# Fitting a minibinder to single-stranded DNA-binding protein

A tyrosine offers its aromatic ring from a strand of our target, the bacterial single-stranded DNA-binding protein. An 81-residue, three-helix minibinder lies against that ring and the surrounding surface.

Target sequence: MNVNKAIVMGNLTRDPETRTLPSGQTVTSFSLATNRFWTDKESGEKKKQAEYHNIIAWGRLGEISQQFLKKGSLVYVEGRLQTKNWQDPQGNKKTRTEIVTEMLQLGPRPGGTRMEQSEKEKPNEENPVSNEINVEEIPF

Starting binder: GGGGEEEAEILRLAEIIRERISALFKRLMRRARRGEISEEEKQRRANRLFRLYEEMEEAVEEDDVEKLRRILRILEELEAQ

Co-folded model of the target and the binder:
């Protein structure tokens, strides 16, 4: 069985970081926070736990990430898990698990759509003009 | 219902909603890669899915089963398009 899929949606904890490798390829990395909620059966209280995910984006996905994401941005990511192993200069073994992005979808811009989309659907009040695009009947 | 059964239903609905939103994102991305929709249209539809996801998380936090059912029906309508 060969399935390797990770799906996370959350907010960036800091601005993305982009590097150009000696090969000329670029790679962008960022961290996402996701929250999990559940009810503790014994106490009846709602619990919240944040989980942090290392995201890697190559090529065009990396360029999009660098250009459009910043600390706090909402993003949807699908990808595959990849674990890197290396030694630091002192010889200590290091490991890091990352999600290598295969699909990236930017979230809405701040303040643009939440209330005004649901009230007047004004192209988000003040949403960028692109949010005023008239609907064509393109099915999902 | 009381506590445990309603709570389990909320979490079950939320999981279904997450899976359906993921499937719609995958379908949307496939269509965009084939050139069947513009980048602006892709972003607009993705924003709608993001809003539904945020509403689902709010409904879970508020224990609002009816809102979860409403979100699920909206997703079913989107899937039928």
């Amino acid at each position: 069985m060969n399935v390797n899929k990770a799906i996370v949606m959350g907010n960036l904890t800091r601005d993305p970081e982009t590097r150009t490798l000696p090969s000329g390829q670029t790679v962008t990395s960022f961290s996402l926070a996701t929250n999990r909620f559940w009810t503790d059966k014994e106490s009846g209280e709602k619990k919240k736990q944040a989980e942090y995910h290392n995201i890697i984006a190559w090529g065009r996905l990396g360029e999009i990430s660098q250009q459009f994401l910043k600390k706090g941005s909402l993003v949807y990511v699908e990808g595959r898990l990849q674990t890197k192993n290396w030694q630091d200069p002192q010889g200590n073994k290091k490991t890091r698990t990352e999600i290598v992005t295969e699909m990236l979808q930017l979230g809405p811009r701040p303040g643009g759509t939440r209330m005004e989309q649901s009230e007047k659907e004004k192209p988000n009040e003040e949403n960028p003009v692109s949010n005023e695009i008239n609907v064509e009947e393109i099915p999902f | 219902g009381g506590g445990g059964e309603e709570e389990a239903e909320i979490l079950r609905l939320a999981e279904i909603i997450r899976e359906r939103i993921s499937a719609l994102f995958k379908r949307l991305m496939r269509r965009a890669r084939r050139g069947e929709i513009s980048e602006e249209e892709k972003q607009r539809r993705a924003n709608r899915l993001f809003r539904l996801y945020e509403e689902m998380e709010e409904a879970v936090e508020e224990d609002d089963v009816e809102k979860l059912r409403r979100i699920l029906r909206i997703l079913e309508e989107l899937e039928a398009q």

Every structure and outcome here is computed, and none has been checked by experiment. Each variant makes one or more swaps in the running best, initially the starting binder, and is compared with it.

## Along the target's strands

Q: Binder Y53 rests on target M9, while binder K67 makes no lasting contact. Do Y53F and K67R improve predicted binding?

A: Yes, and both enter the running best. F53 still meets M9 in a shifted pose, and R67 remains unengaged. Losing the hydroxyl may suit the nonpolar methionine, though neither swap is tested alone.

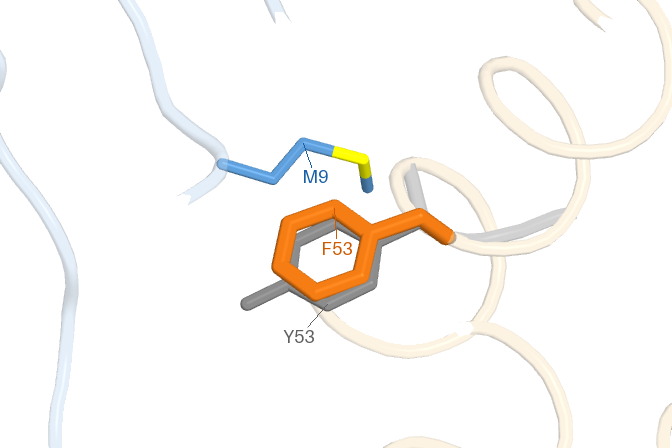
Y53F beside target M9, with the old side chain gray, the new one orange and target residues blue. Dashes in these pictures mark polar contacts in a single prediction; the text goes by what most predictions agree on, which may be fewer bonds.

Q: Binder Q43 hydrogen-bonds to target Q105 and the L106 backbone, and F53 touches target M9. With Q43Y and F53I, is binding predicted to drop?

A: Yes, steeply. No reliable pose emerges. Tyrosine probably cannot reproduce glutamine's hydrogen bonds, though losing the ring at 53 may also matter.

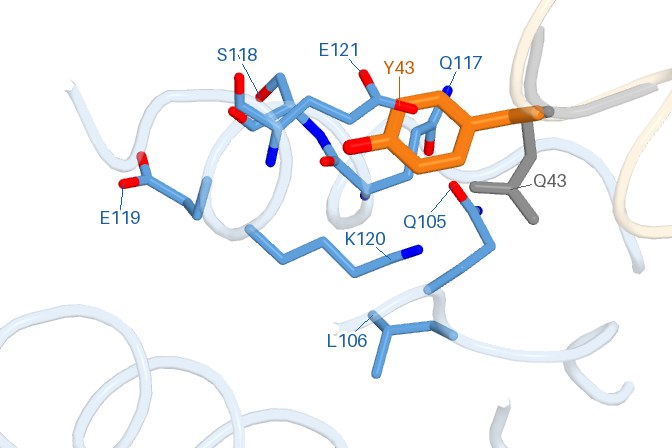
Q43Y with target Q105, L106 and Q117 through E121.

Q: Binder K42 only grazes target Q105. How does K42D alter the interaction?

A: The predicted interaction weakens, and the binder's placement becomes uncertain. So faint a contact does not explain this; perhaps the positive charge matters.

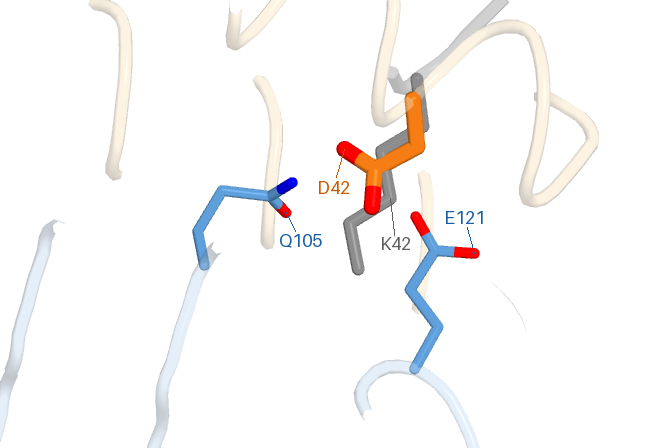
K42D with target Q105 and E121.

Q: Binder L11 lies against target F37, W38 and K46, and F53 against target M9. Do L11M and F53Y improve binding?

A: No, predicted binding worsens. The pose moves and M11 keeps F37 and W38 but loses K46, while Y53 stays on M9. Either the more flexible methionine or the restored hydroxyl could be responsible.

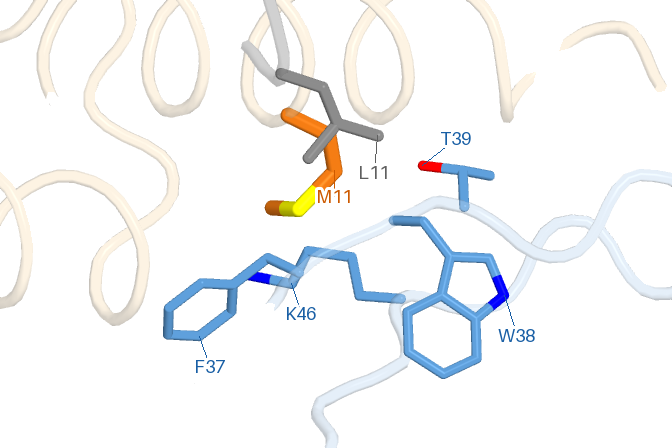
L11M with target F37, W38, T39 and K46.

## The second helix and its neighbors

Q: Binder F50 nestles among target M9, L74 through Y76, and Q105 through P108. Assume F50S is introduced: is binding predicted to drop?

A: Yes, by a large margin, and no dependable pose is found. Small, polar serine presumably leaves empty the space that the ring fills.

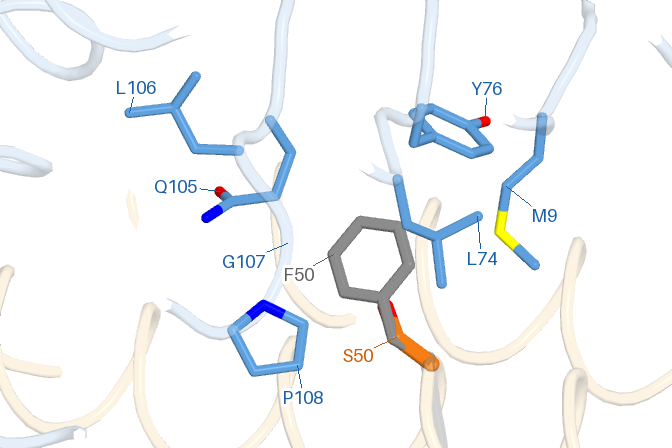
F50S with target M9, L74, Y76 and Q105 through P108.

Q: Binder E7, A46 and F53 touch target K46, Q105 and M9 respectively, while binder R33 has no regular partner. How do E7M, R33H, A46L and F53Y alter the interaction?

A: It is predicted to be greatly diminished, with no trustworthy placement. Leucine may crowd target Q105 where alanine fits, but the swaps cannot be judged separately.

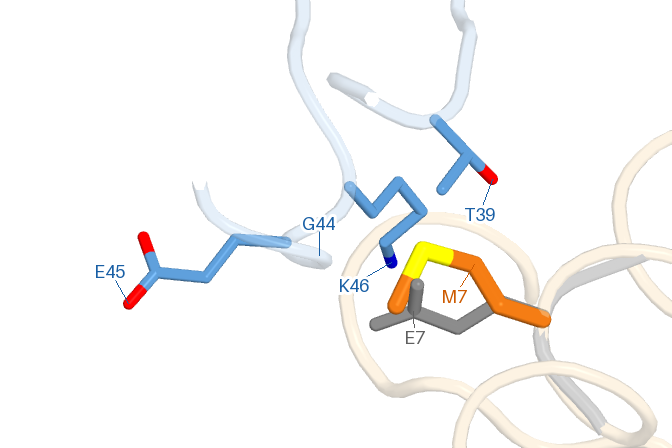
E7M with target T39, G44, E45 and K46.

Q: Binder K42 brushes target Q105, and F50 sits among target M9, L74, Y76 and their neighbors. Do K42E and F50Y improve binding?

A: No, modelled binding is weaker and the pose is unresolved. An acid at 42 is already unfavorable alone, so any cost of burying tyrosine's hydroxyl remains conjecture.

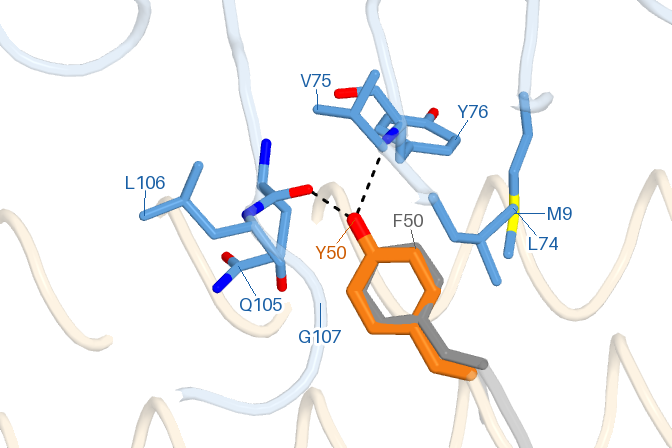
F50Y with target M9, L74 through Y76, and Q105 through G107.

Q: Binder L11 contacts target F37, W38 and K46, while K42 skims target Q105. Given L11A and K42L, is binding expected to fall?

A: Yes, a large fall is predicted, and the binder cannot be placed reliably. Alanine may be too short to reach the aromatic pair. Every swap tried at 42 also removes a positive charge, which could contribute.

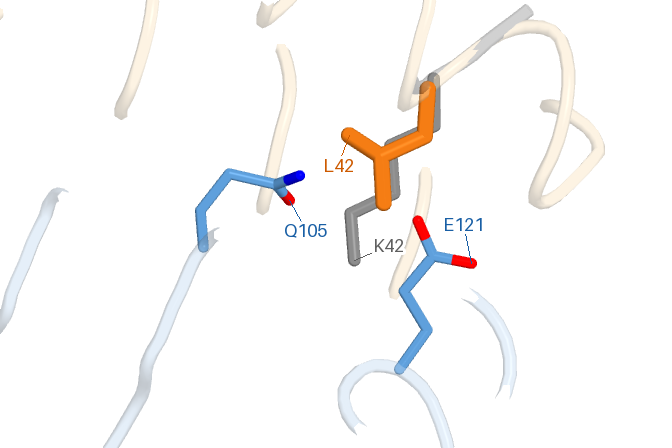
K42L with target Q105 and E121.

## Contacts of the first helix

Q: Binder M29 leans on target M103 and Q105. How does M29F alter the interaction?

A: The predicted interaction is greatly enhanced, and F29 joins the running best. The pose adjusts, and the ring keeps the old partners while adding target Y76. A broad, rigid side chain probably covers these strands better than methionine, with aromatic packing against the tyrosine.

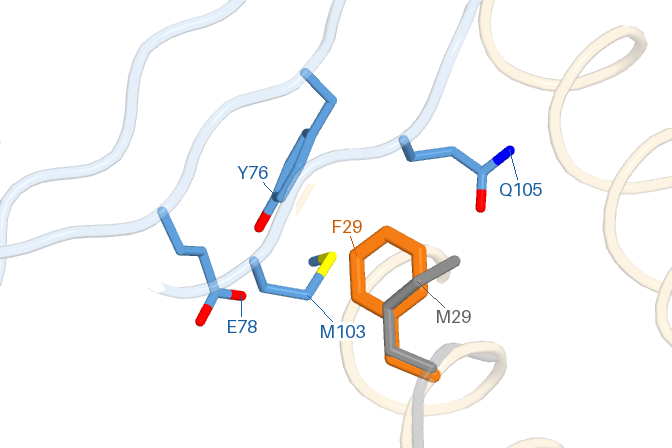
M29F with target Y76, E78, M103 and Q105.

Q: Binder L11 now touches target F37 and W38. Does L11F improve binding?

A: No, it makes predicted binding worse. F11 adds target T39 and K46, but binder E7 loses target K46 and binder E61 loses target F37. The bulky ring seems to gain its contacts at its neighbors' expense.

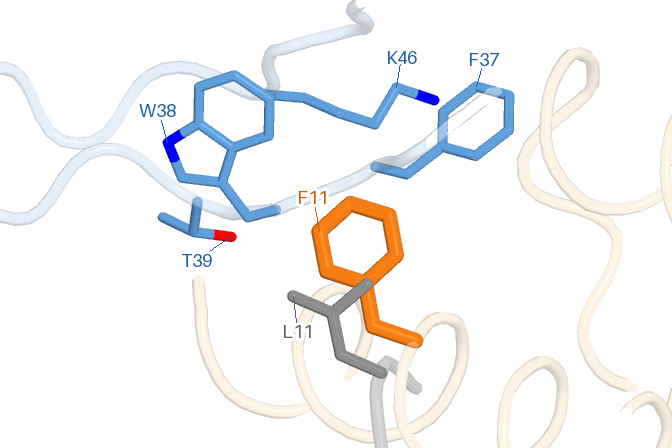
L11F with target F37, W38, T39 and K46.

Q: Binder E7 meets target K46, L11 meets target F37 and W38, E54 meets target L74, and E57 grazes target N35 and F37. Assuming E7Q, L11V, E54R and E57Q, is binding predicted to drop?

A: No, it is predicted to rise, and all four swaps are kept. In the shifted pose, Q57 hydrogen-bonds to target N11, Q7 retains K46, and V11 reaches F37, W38 and K46. R54 only skims target N11, G72 and L74, and binder E61 loses target F37. The new hydrogen bond, the compact valine or the reduced negative charge might each help.

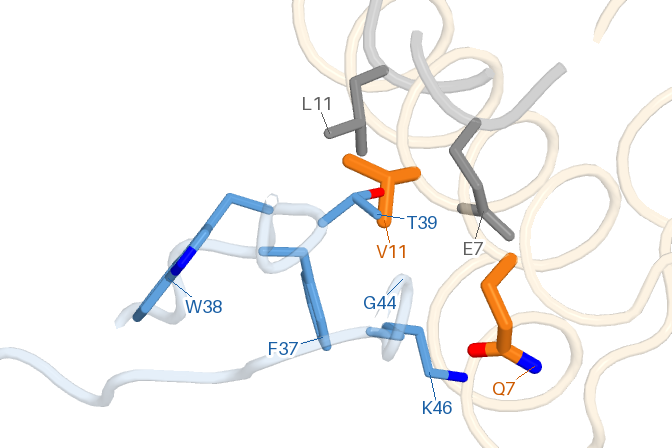
L11V and E7Q with target F37, W38, T39, G44 and K46.

## The center and the rim

Q: Binder F50 occupies the patch around target L74 and Y76. Binder V60 touches target F37 and K46, with a backbone hydrogen bond to the latter. How do F50S and V60S alter the interaction?

A: It is sharply diminished in the prediction, leaving no credible pose. F50S does comparable harm alone, so the effect of V60S is unknown.

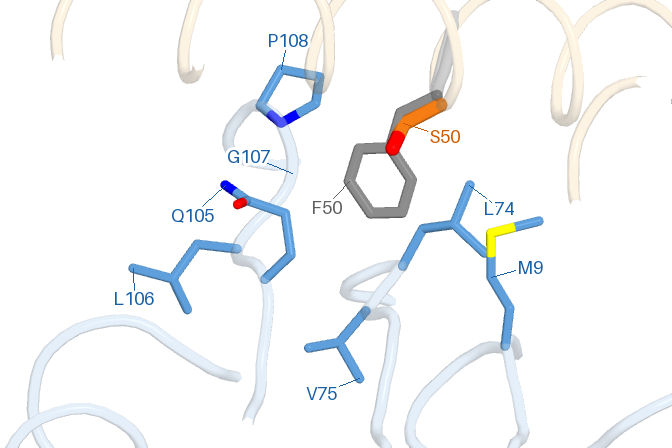
F50S with target M9, L74, V75 and Q105 through P108.

Q: Binder R54 lightly touches target N11, G72 and L74, and D63 forms a salt bridge with target K46. Do R54M and D63S improve binding?

A: No, the prediction is roughly neutral, and the running best stands. As the pose shifts, M54 settles on L74 and S63 hydrogen-bonds to K46. Better packing may offset the lost salt bridge, or neither change may matter much.

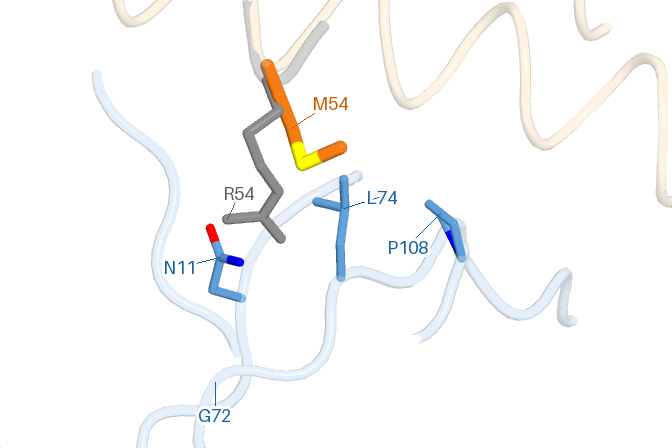
R54M with target N11, G72, L74 and P108.

Q: Binder G4 just reaches target G44. Suppose G4A is introduced: is binding predicted to drop?

A: No, it is predicted to stay about level, and the swap is not kept. Alanine's methyl rests on G44, probably too small an addition to matter.

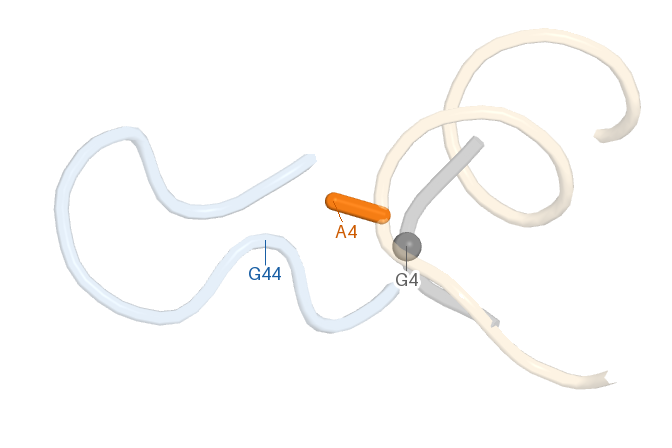
G4A with target G44.

Q: Binder G4 grazes target G44, F29 covers target Y76, M103 and Q105, N47 touches target P108, and F50 fills its patch around target L74. How do G4V, F29R, N47D and F50Y alter the interaction?

A: The modelled interaction is far weaker, with no clear placement. Trading the ring at 29 for a charged side chain is a likely cause, though the other swaps may add to it.

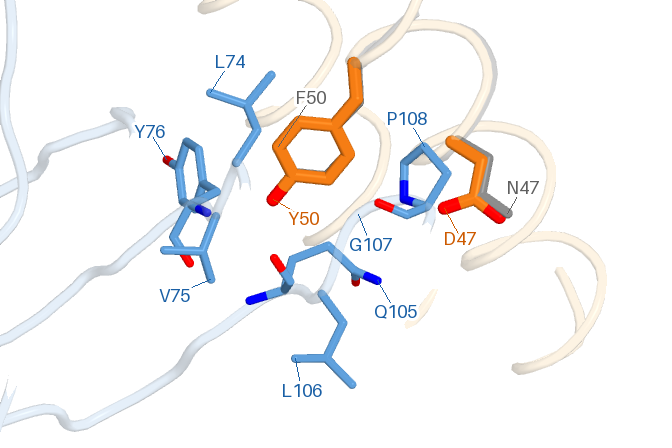
F50Y and N47D with target L74 through Y76 and Q105 through P108.

Q: Neither binder A14 nor S22 touches the target consistently. Do A14L and S22V improve predicted binding?

A: Yes, and both are carried forward. The pose shifts, L14 lies against target F37, and V22 brushes target Y76. Larger nonpolar side chains plausibly close gaps to these rings, although their shares of the gain are unknown.

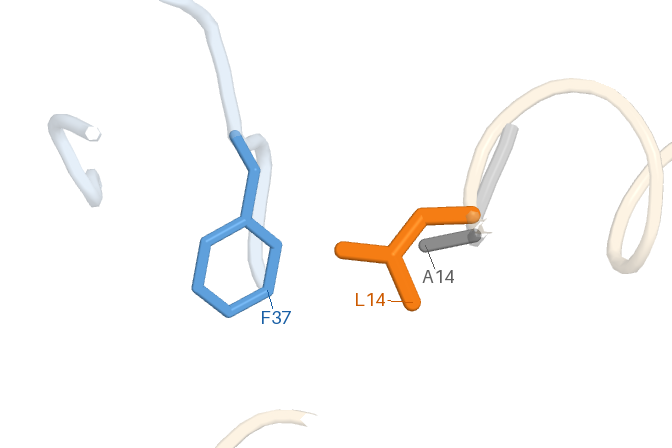
A14L with target F37.

## The whole interface

The best design overall carries E7Q, L11V, A14L, S22V, M29F, Y53F, E54R, E57Q and K67R. It is predicted to bind far better than the start, with a confidently modelled interface.

Final binder: GGGGEEQAEIVRLLEIIRERIVALFKRLFRRARRGEISEEEKQRRANRLFRLFREMQEAVEEDDVERLRRILRILEELEAQ

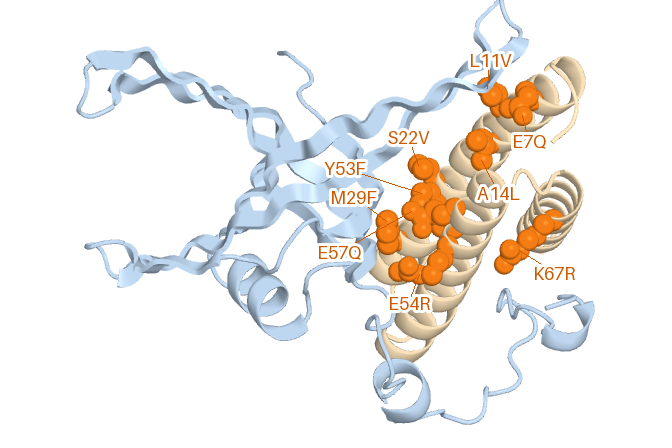
The final complex, with the target pale blue, the binder pale orange and side chains that differ from the start as orange spheres.

The predictions favor phenylalanines against the target's strands. Single swaps support binder F50, between target M9, L74 through Y76 and Q105 through P108, and binder F29, over target Y76, M103 and Q105. Binder F25 and F53 extend this surface, on less direct evidence. Around target F37 and W38, the favored design uses aliphatic side chains: binder V11, L14 and V60.

Polar contacts frame this packing. Binder Q43 hydrogen-bonds to target Q105 and L106, Q57 to target N11, and Q7 to the target K46 backbone. Binder E61 and D63 pair with target K48 and K46, although D63 appears replaceable when R54M accompanies the change.

The predictions argue against serine at binder position 50, phenylalanine at 11 and aspartate in place of K42. More tentatively, since these swaps come in combinations, they disfavor bulk at 43 or 46, alanine at 11, arginine at 29, and a hydroxyl on the ring at 50 or 53.